The target was a DUF1857 domain-containing protein.

Target sequence: MRFEHLIEVNDANNPAVVALTTTQLWQGLMLRVETPQRFLEHIERVTVLERGDGWLLREVDFGRFVARDRITLVPHSVVRFDTEANAQHPGGSLAITLESPEEGHLFLRFVYDTPVPEPAAGAGEGEINYAAYLKAAYRQMDIDMMRHLRELAVLGQLD

Starting minibinder sequence: MSREELDRELDRLLEKLAEAIKEHAPEELLTPGLWFVFIIEMAAKGKSPERIESFIEFIRKLISDVERAAQ

Structure prediction before any mutation:
């Protein structure tokens, strides 16, 4: 399954939306990288196993299973998570790209690539569309993250 | 329902969904299926009562679908 969606971060035509700088947004994404507990309540422990220039290897302990992520960074541009497959996690990837197609507009593009099967076109009533359920859950989690990032920005906590 | 009752029902249903997947899912879908249960859990927990109620209904439907597909 490949799933892509877009969140509008800044809209210059809507003054009700708190505007973030690219730097603030990038710092918010780094909080998701370094302290994912801020966004996901089930994390028991986060361990950075190794770190280099523009990458890190992270292990996230959720209690019932552990996710190991190789994270690659292009500052103020892209963060990519490559999660290793194991007995409890099927593996997959997420790329989050900051896009500014014009002044005053800022977007996050989310691209998920996971080994979850999609039903064939025209699939019958008896077939479970796990992919549709998963896409809905991923979209909602990313929307919630963005809401949290806007709250942090209002509180002056994204520097 | 109270917030505590909603949280308890969500936990019960997530556990029941995981059990249904373990019992009924093909071997090649077991790991993806259990990861999917975890993703739902992360999306639902700690949210407003309205969101939790929506996920409860969603999970109930999914459990029914998993059990039906095994027949």
């Amino acid at each position: 399954m490949r799933f892509e969606h877009l969140i509008e971060v800044n809209d210059a035509n809507n003054p009700a939306v708190v505007a973030l700088t690219t730097t603030q947004l990038w710092q918010g994404l780094m909080l998701r990288v370094e302290t994912p507990q801020r966004f996901l309540e089930h994390i028991e422990r986060v361990t950075v196993l190794e770190r280099g220039d523009g990458w890190l290897l992270r292990e996230v302990d959720f209690g019932r299973f552990v996710a190991r992520d190789r994270i690659t960074l292009v500052p103020h541009s892209v963060v990519r998570f490559d999660t290793e497959a194991n007995a409890q996690h099927p593996g997959g990837s997420l790329a989050i790209t900051l896009e500014s197609p014009e002044e005053g507009h800022l977007f996050l593009r989310f691209v998920y690539d996971t080994p979850v099967p999609e039903p064939a076109a025209g699939a019958g009533e008896g077939e479970i569309n796990y992919a549709a359920y998963l896409k809905a859950a991923y979209r909602q989690m990313d929307i919630d993250m963005m809401r949290h990032l806007r709250e942090l920005a209002v509180l002056g906590q994204l520097d | 329902m109270s917030r505590e009752e909603l949280d308890r029902e969500l936990d019960r249903l997530l556990e029941k969904l995981a059990e249904a997947i373990k019992e009924h899912a093909p071997e090649e879908l077991l790991t993806p299926g259990l990861w999917f249960v975890f993703i739902i859990e992360m999306a639902a927990k700690g949210k407003s009562p309205e969101r939790i109620e929506s996920f409860i209904e969603f999970i109930r439907k999914l459990i029914s679908d998993v059990e039906r597909a095994a027949q």

All structures and binding changes here were computational predictions, not laboratory measurements.

The first mutant, W35N with K45Q, appeared in the model to impair binding. The binder's W35, on helix 2, had rested against target F65, H89 and P90, and its loop residue K45 against target H42. The mutant could not be placed reliably. Losing the large indole was a plausible cause, though K45Q may have contributed.

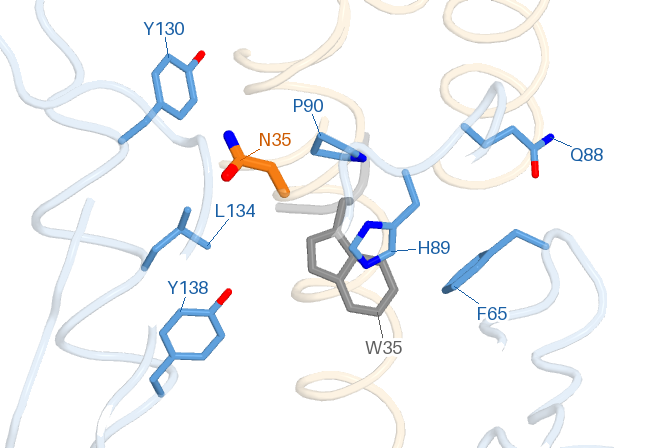
W35N, with the old side chain in gray, the new in orange, and target residues including F65, H89 and P90 in blue. The close-ups each come from a single predicted structure, whose polar contacts are dashed; some don't hold up in repeat predictions, and the text doesn't count them.

In the presence of W35L and G46Y, predicted binding was diminished, again without a dependable pose. Leucine offered less surface than tryptophan, while tyrosine added bulk at a binder loop glycine that had only grazed target E41. Either could have been responsible.

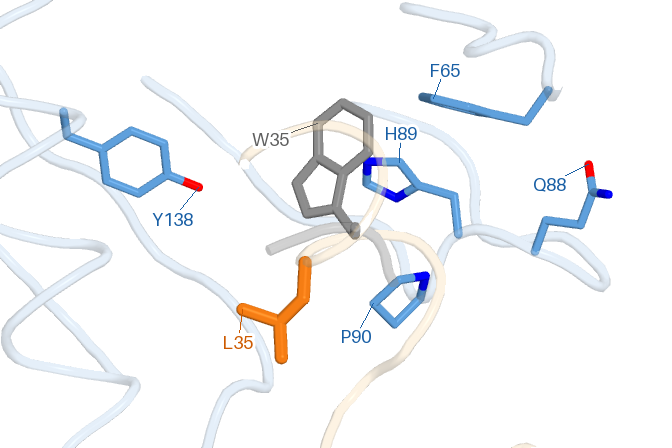
W35L beside target F65, H89, P90 and Y138.

As a variant of the starting design, T31L/W35I/V66L was predicted to be a weaker binder. The binder's T31 had sat with W35 against the target's Q88–P90 loop, and V66, on helix 3, had met target I128. All three replacements were hydrophobic, yet no convincing complex emerged, suggesting that hydrophobicity alone was insufficient.

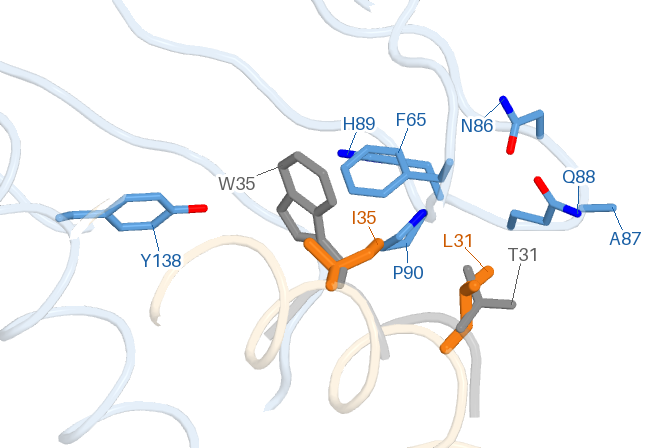
T31L and W35I with target F65 and the N86–P90 loop.

Against the target, W35L/G46H/K47G made for a worse binder in the prediction. Binder G46 and K47 had only brushed target E41 and D144, respectively, and the new pose was too uncertain to read. Removal of W35, common to every mutant so far, was the simplest suspect.

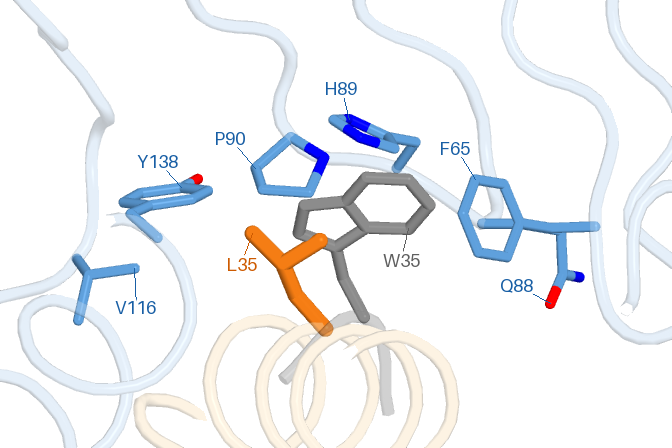
W35L among target F65, H89, P90 and V116.

The model indicated that F36E weakened the interface. F36, on binder helix 2, had lain against target Y133 and L134. No trustworthy pose remained, probably because burying a carboxylate on this hydrophobic patch was costly.

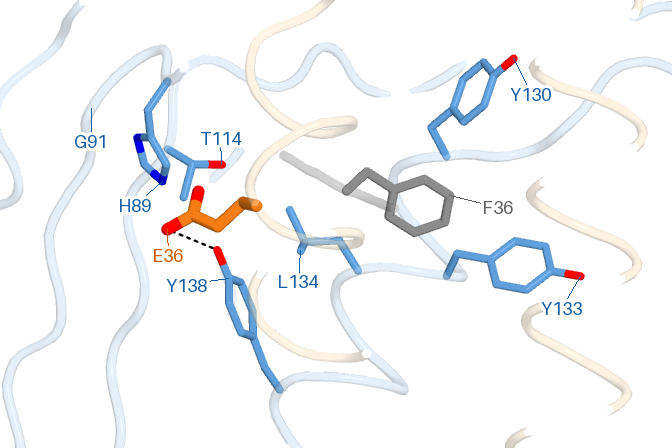
F36E near target Y130, Y133 and L134.

R51Q appeared to have essentially no effect on predicted binding, so the starting design remained the incumbent. From binder helix 3, arginine had touched target Q140 and formed a salt bridge with D144, whereas glutamine made no persistent contact. Relief of repulsion from target R147 may have offset the loss.

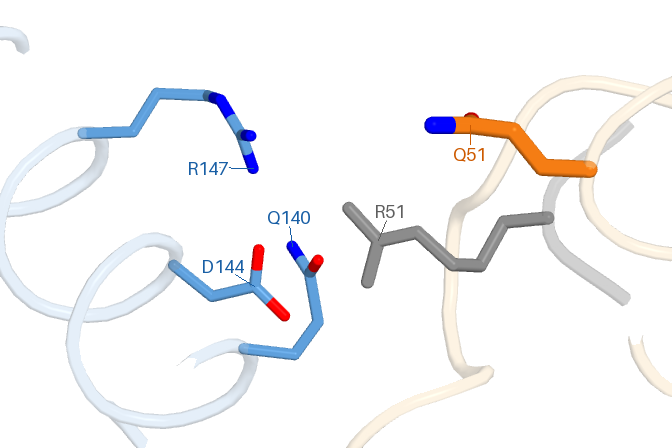
R51Q with target Q140, D144 and R147.

With F36L, predicted binding was greatly enhanced, and this mutant became the incumbent. Leucine kept the contacts with target Y133 and L134 and added Y130. Elsewhere, binder F58 reached target A136, and binder K61 hydrogen-bonded to Y133. The smaller, still hydrophobic side chain presumably let the helices settle together more closely.

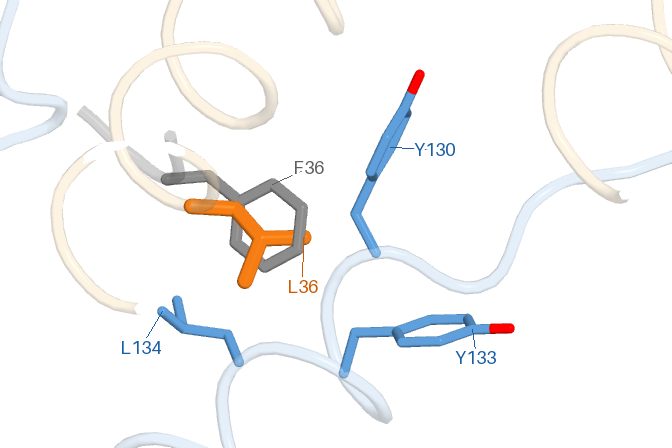
F36L with target Y130, Y133 and L134.

As a variant of this incumbent, M42F was computed to be a far weaker binder. Methionine, on binder helix 2, had fitted among target L40, F62 and M141. Phenylalanine kept F62 and picked up H42 but lost L40 and M141, suggesting that a rigid ring could not follow the flexible chain's path.

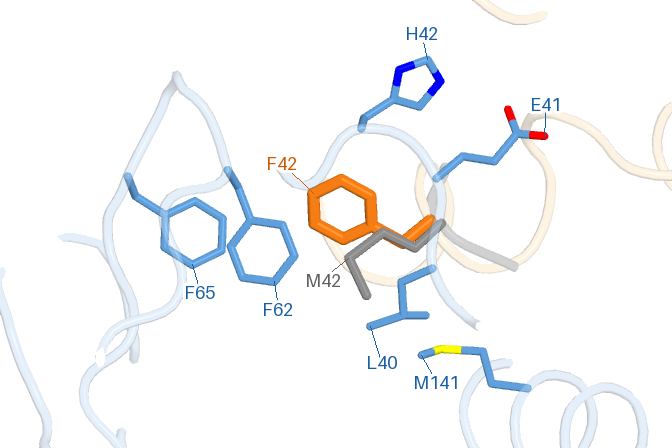
M42F amid target L40, H42, F62 and M141.

L29A/K47Q/V66A made for a much worse binder in the model. Binder A29 retained target Y130 but lost P117, and A66 scarcely reached target I128. Binder Q47 stayed against target D144 and added a hydrogen bond to R147. The lost hydrophobic packing probably outweighed that bond, although the substitutions were not separated.

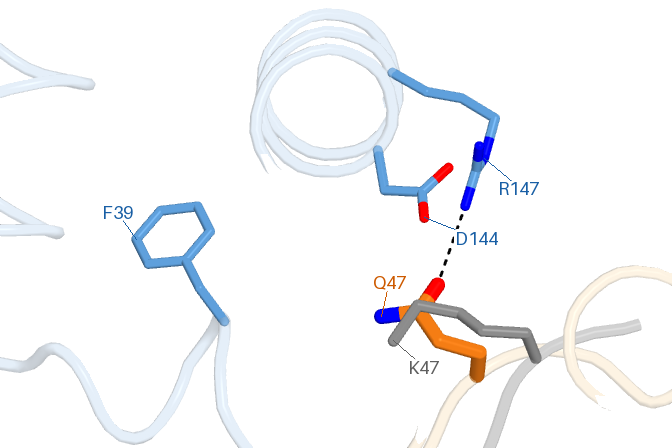
K47Q near target F39, D144 and R147.

According to the model, M42Q with F58A strengthened the interface, and both were carried forward. Binder Q42 gave up target F62 but kept L40 and M141 and hydrogen-bonded to the E41 backbone, as suited a flexible chain with a polar tip. Binder A58 retained target Y133 and lost A136. The binder's A43 and F55 now met target A137, and its K47 formed a salt bridge with D144, although its K61 and D65 lost their hydrogen bonds to Y133. Neither substitution could be credited alone.

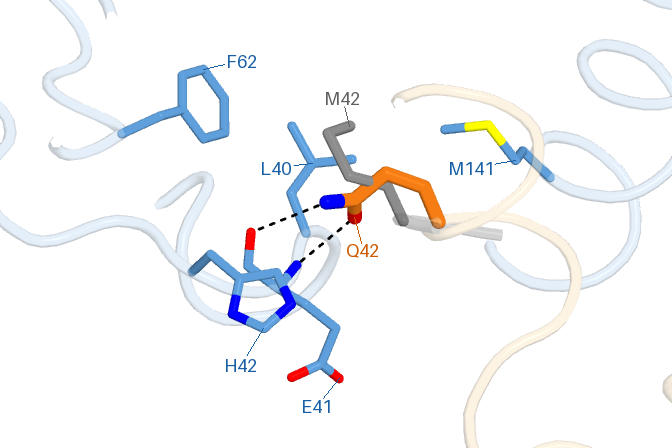
M42Q with target L40, E41, F62 and M141.

P32L appeared to impair binding in the prediction. Proline, on binder helix 2, had touched target V116, and leucine reached Y130 as well. However, binder L29, W35 and I39 lost target P117, L134 and A137, respectively, as though the added bulk had displaced the helix.

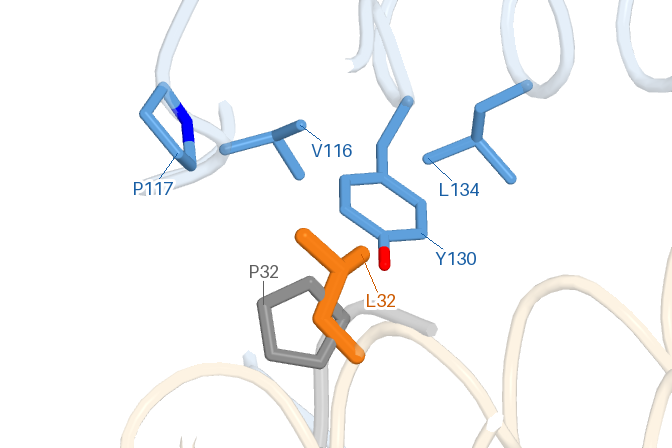
P32L beside target V116, P117 and Y130.

In the presence of W35H, F38L and F55A, modelled binding was about the same, and the incumbent stayed. Binder H35 lost target F65 but preserved tryptophan's packing with H89, P90 and L134 and its hydrogen bond to Y138, adding another to the Q88 backbone. Binder L38 kept target F65 and exchanged F62 for Q88, while A55 let go of target A137. Histidine seemed able to cover much of the indole's role, at least in this combination.

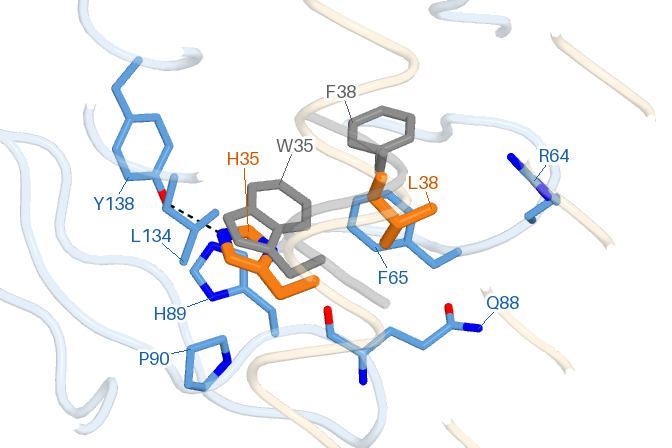
W35H and F38L with target F65, Q88, H89 and Y138.

Relative to the incumbent, T31I/L36F/A58F was predicted to bind far more weakly. Lacking threonine's hydroxyl, binder I31 lost a hydrogen bond to the target's A87 backbone. The restored phenylalanines kept the contacts at their positions, but binder P32, W35 and F55 parted from target V116, L134 and A137, respectively. Both the missing bond and crowding may have mattered.

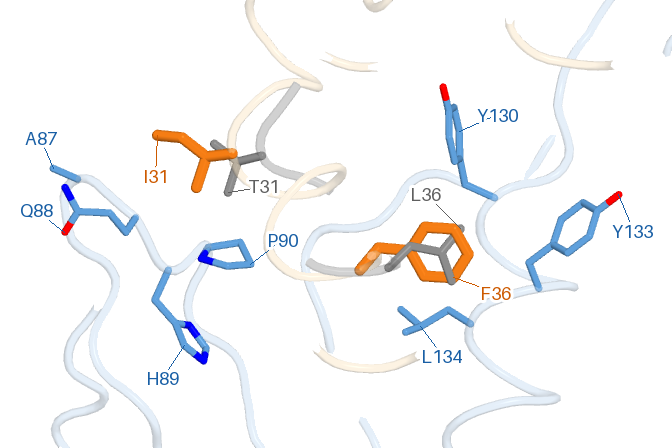
T31I and L36F with target A87–P90, Y130, Y133 and L134.

T31I/L36F/L62I made for a far worse predicted binder. The hydrogen bond to target A87 disappeared again, and binder I62, on helix 3, held target Y133 but lost Y130. The repeated result pointed toward the shared T31I and L36F, of which only the leucine–phenylalanine exchange had been tested alone.

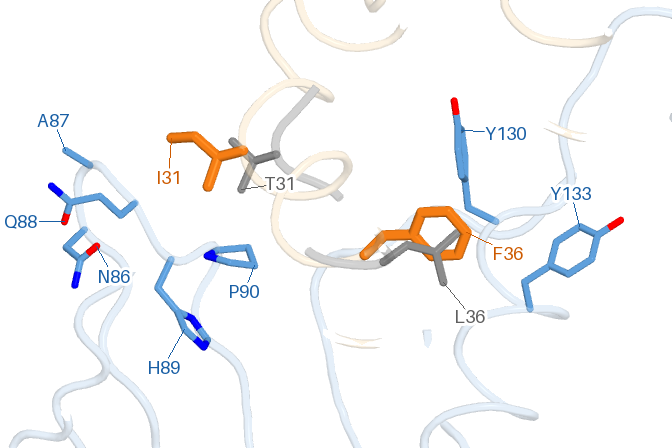
T31I and L36F beside target N86–P90, Y130 and Y133.

The model indicated that L36I with K61M weakened the interface. Binder I36 kept target Y130 and L134 but lost Y133, which binder position 61 only skimmed before and after. Isoleucine's branch near the backbone probably fitted less well than leucine's, though K61M could not be excluded.

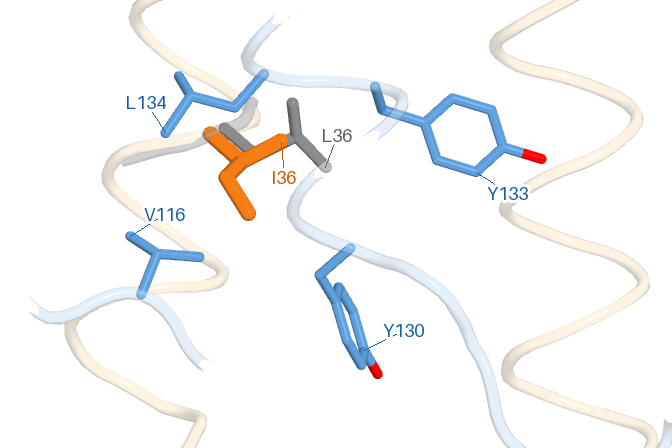
L36I among target V116, Y130, Y133 and L134.

L29V/S54Y/V66M appeared to improve predicted binding and became the incumbent. The longer M66 on binder helix 3 kept target I128 and extended to Y130. Binder V29 retained Y130 but lost P117, and Y54 just grazed target A136, where serine had made no lasting contact. Methionine's reach was a plausible explanation, but it was not isolated, and binder L36 meanwhile lost Y130.

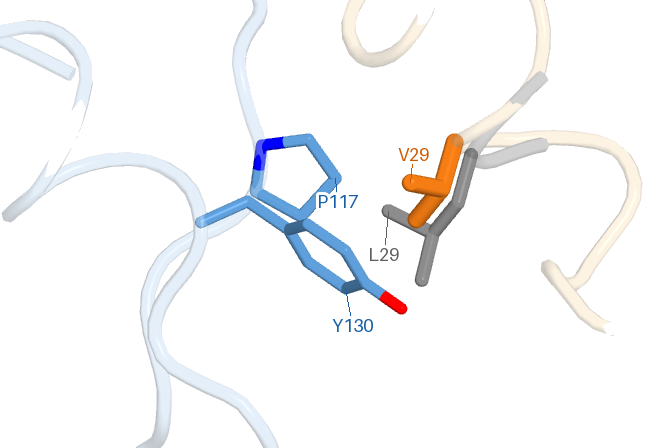
L29V with target P117 and Y130.

With W35Y and F38W, computed binding was diminished. Binder Y35 gained target F62 and a hydrogen bond to H89 but lost P90 and the bond to Y138, while binder W38 added target H42 to its contacts with F62 and F65. Binder T31 lost its hold on target A87 and Q88, suggesting that the new rings had shifted helix 2 along that loop.

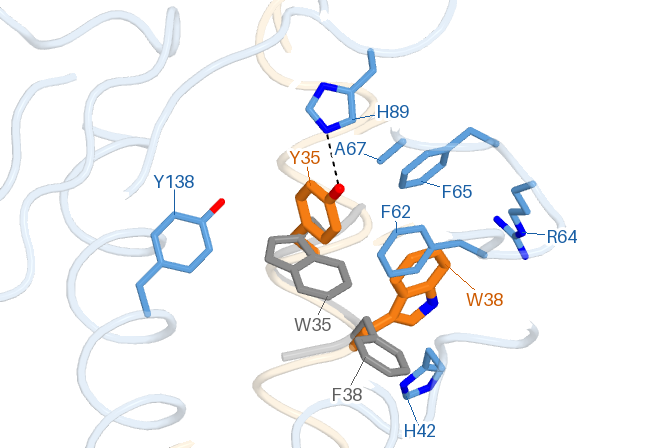
W35Y and F38W near target H42, F62, F65, H89 and Y138, with the old binder superimposed on the new pose.

The best-ranked design carried L29V, F36L, M42Q, S54Y, F58A and V66M. It had a confidently modelled interface and was predicted to bind far better than the start.

Final sequence: MSREELDRELDRLLEKLAEAIKEHAPEEVLTPGLWLVFIIEQAAKGKSPERIEYFIEAIRKLISDMERAAQ

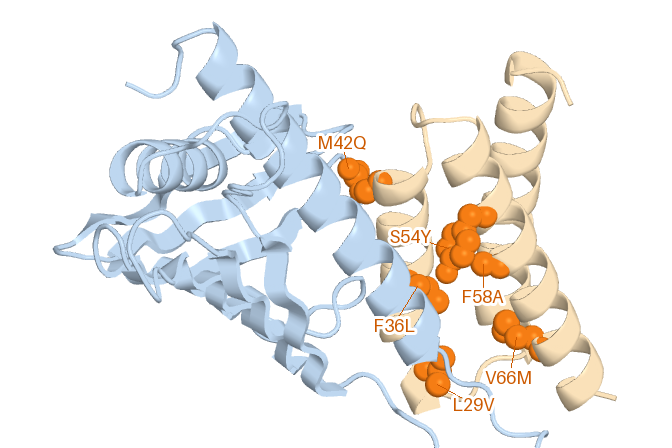
The final complex, with the target in pale blue, the binder in pale orange and side chains differing from the start as orange spheres.

Overall, the predictions favored a largely hydrophobic binder helix 2 with well-placed hydrogen bonds. Against the target's A87–P90 loop, they favored threonine at binder position 31 and, at 35, a ring able to lie on target H89 and P90 while bonding to Y138. Tryptophan did this, as did histidine in one combination. Position 36 gave the clearest preference, for leucine against target Y133 and L134. Binder F38 covered target F62 and F65, and binder I39, never varied, met target L134, A137, Y138 and M141. Position 42 suited a flexible chain reaching target L40 and M141, with glutamine also bonding to the E41 backbone.

Around that core, the favored combinations had alanine at binder position 58 and enough hydrophobic reach at 29, 62 and 66 to cover target I128, Y130 and Y133. Salt bridges to target R64 and D144 were present, though the one from binder R51 seemed dispensable. The predictions argued against glutamate or phenylalanine at 36, phenylalanine at 42 and leucine at 32, and, less directly, against aliphatic replacements at 31 or 35 and trimming both 29 and 66 to alanine.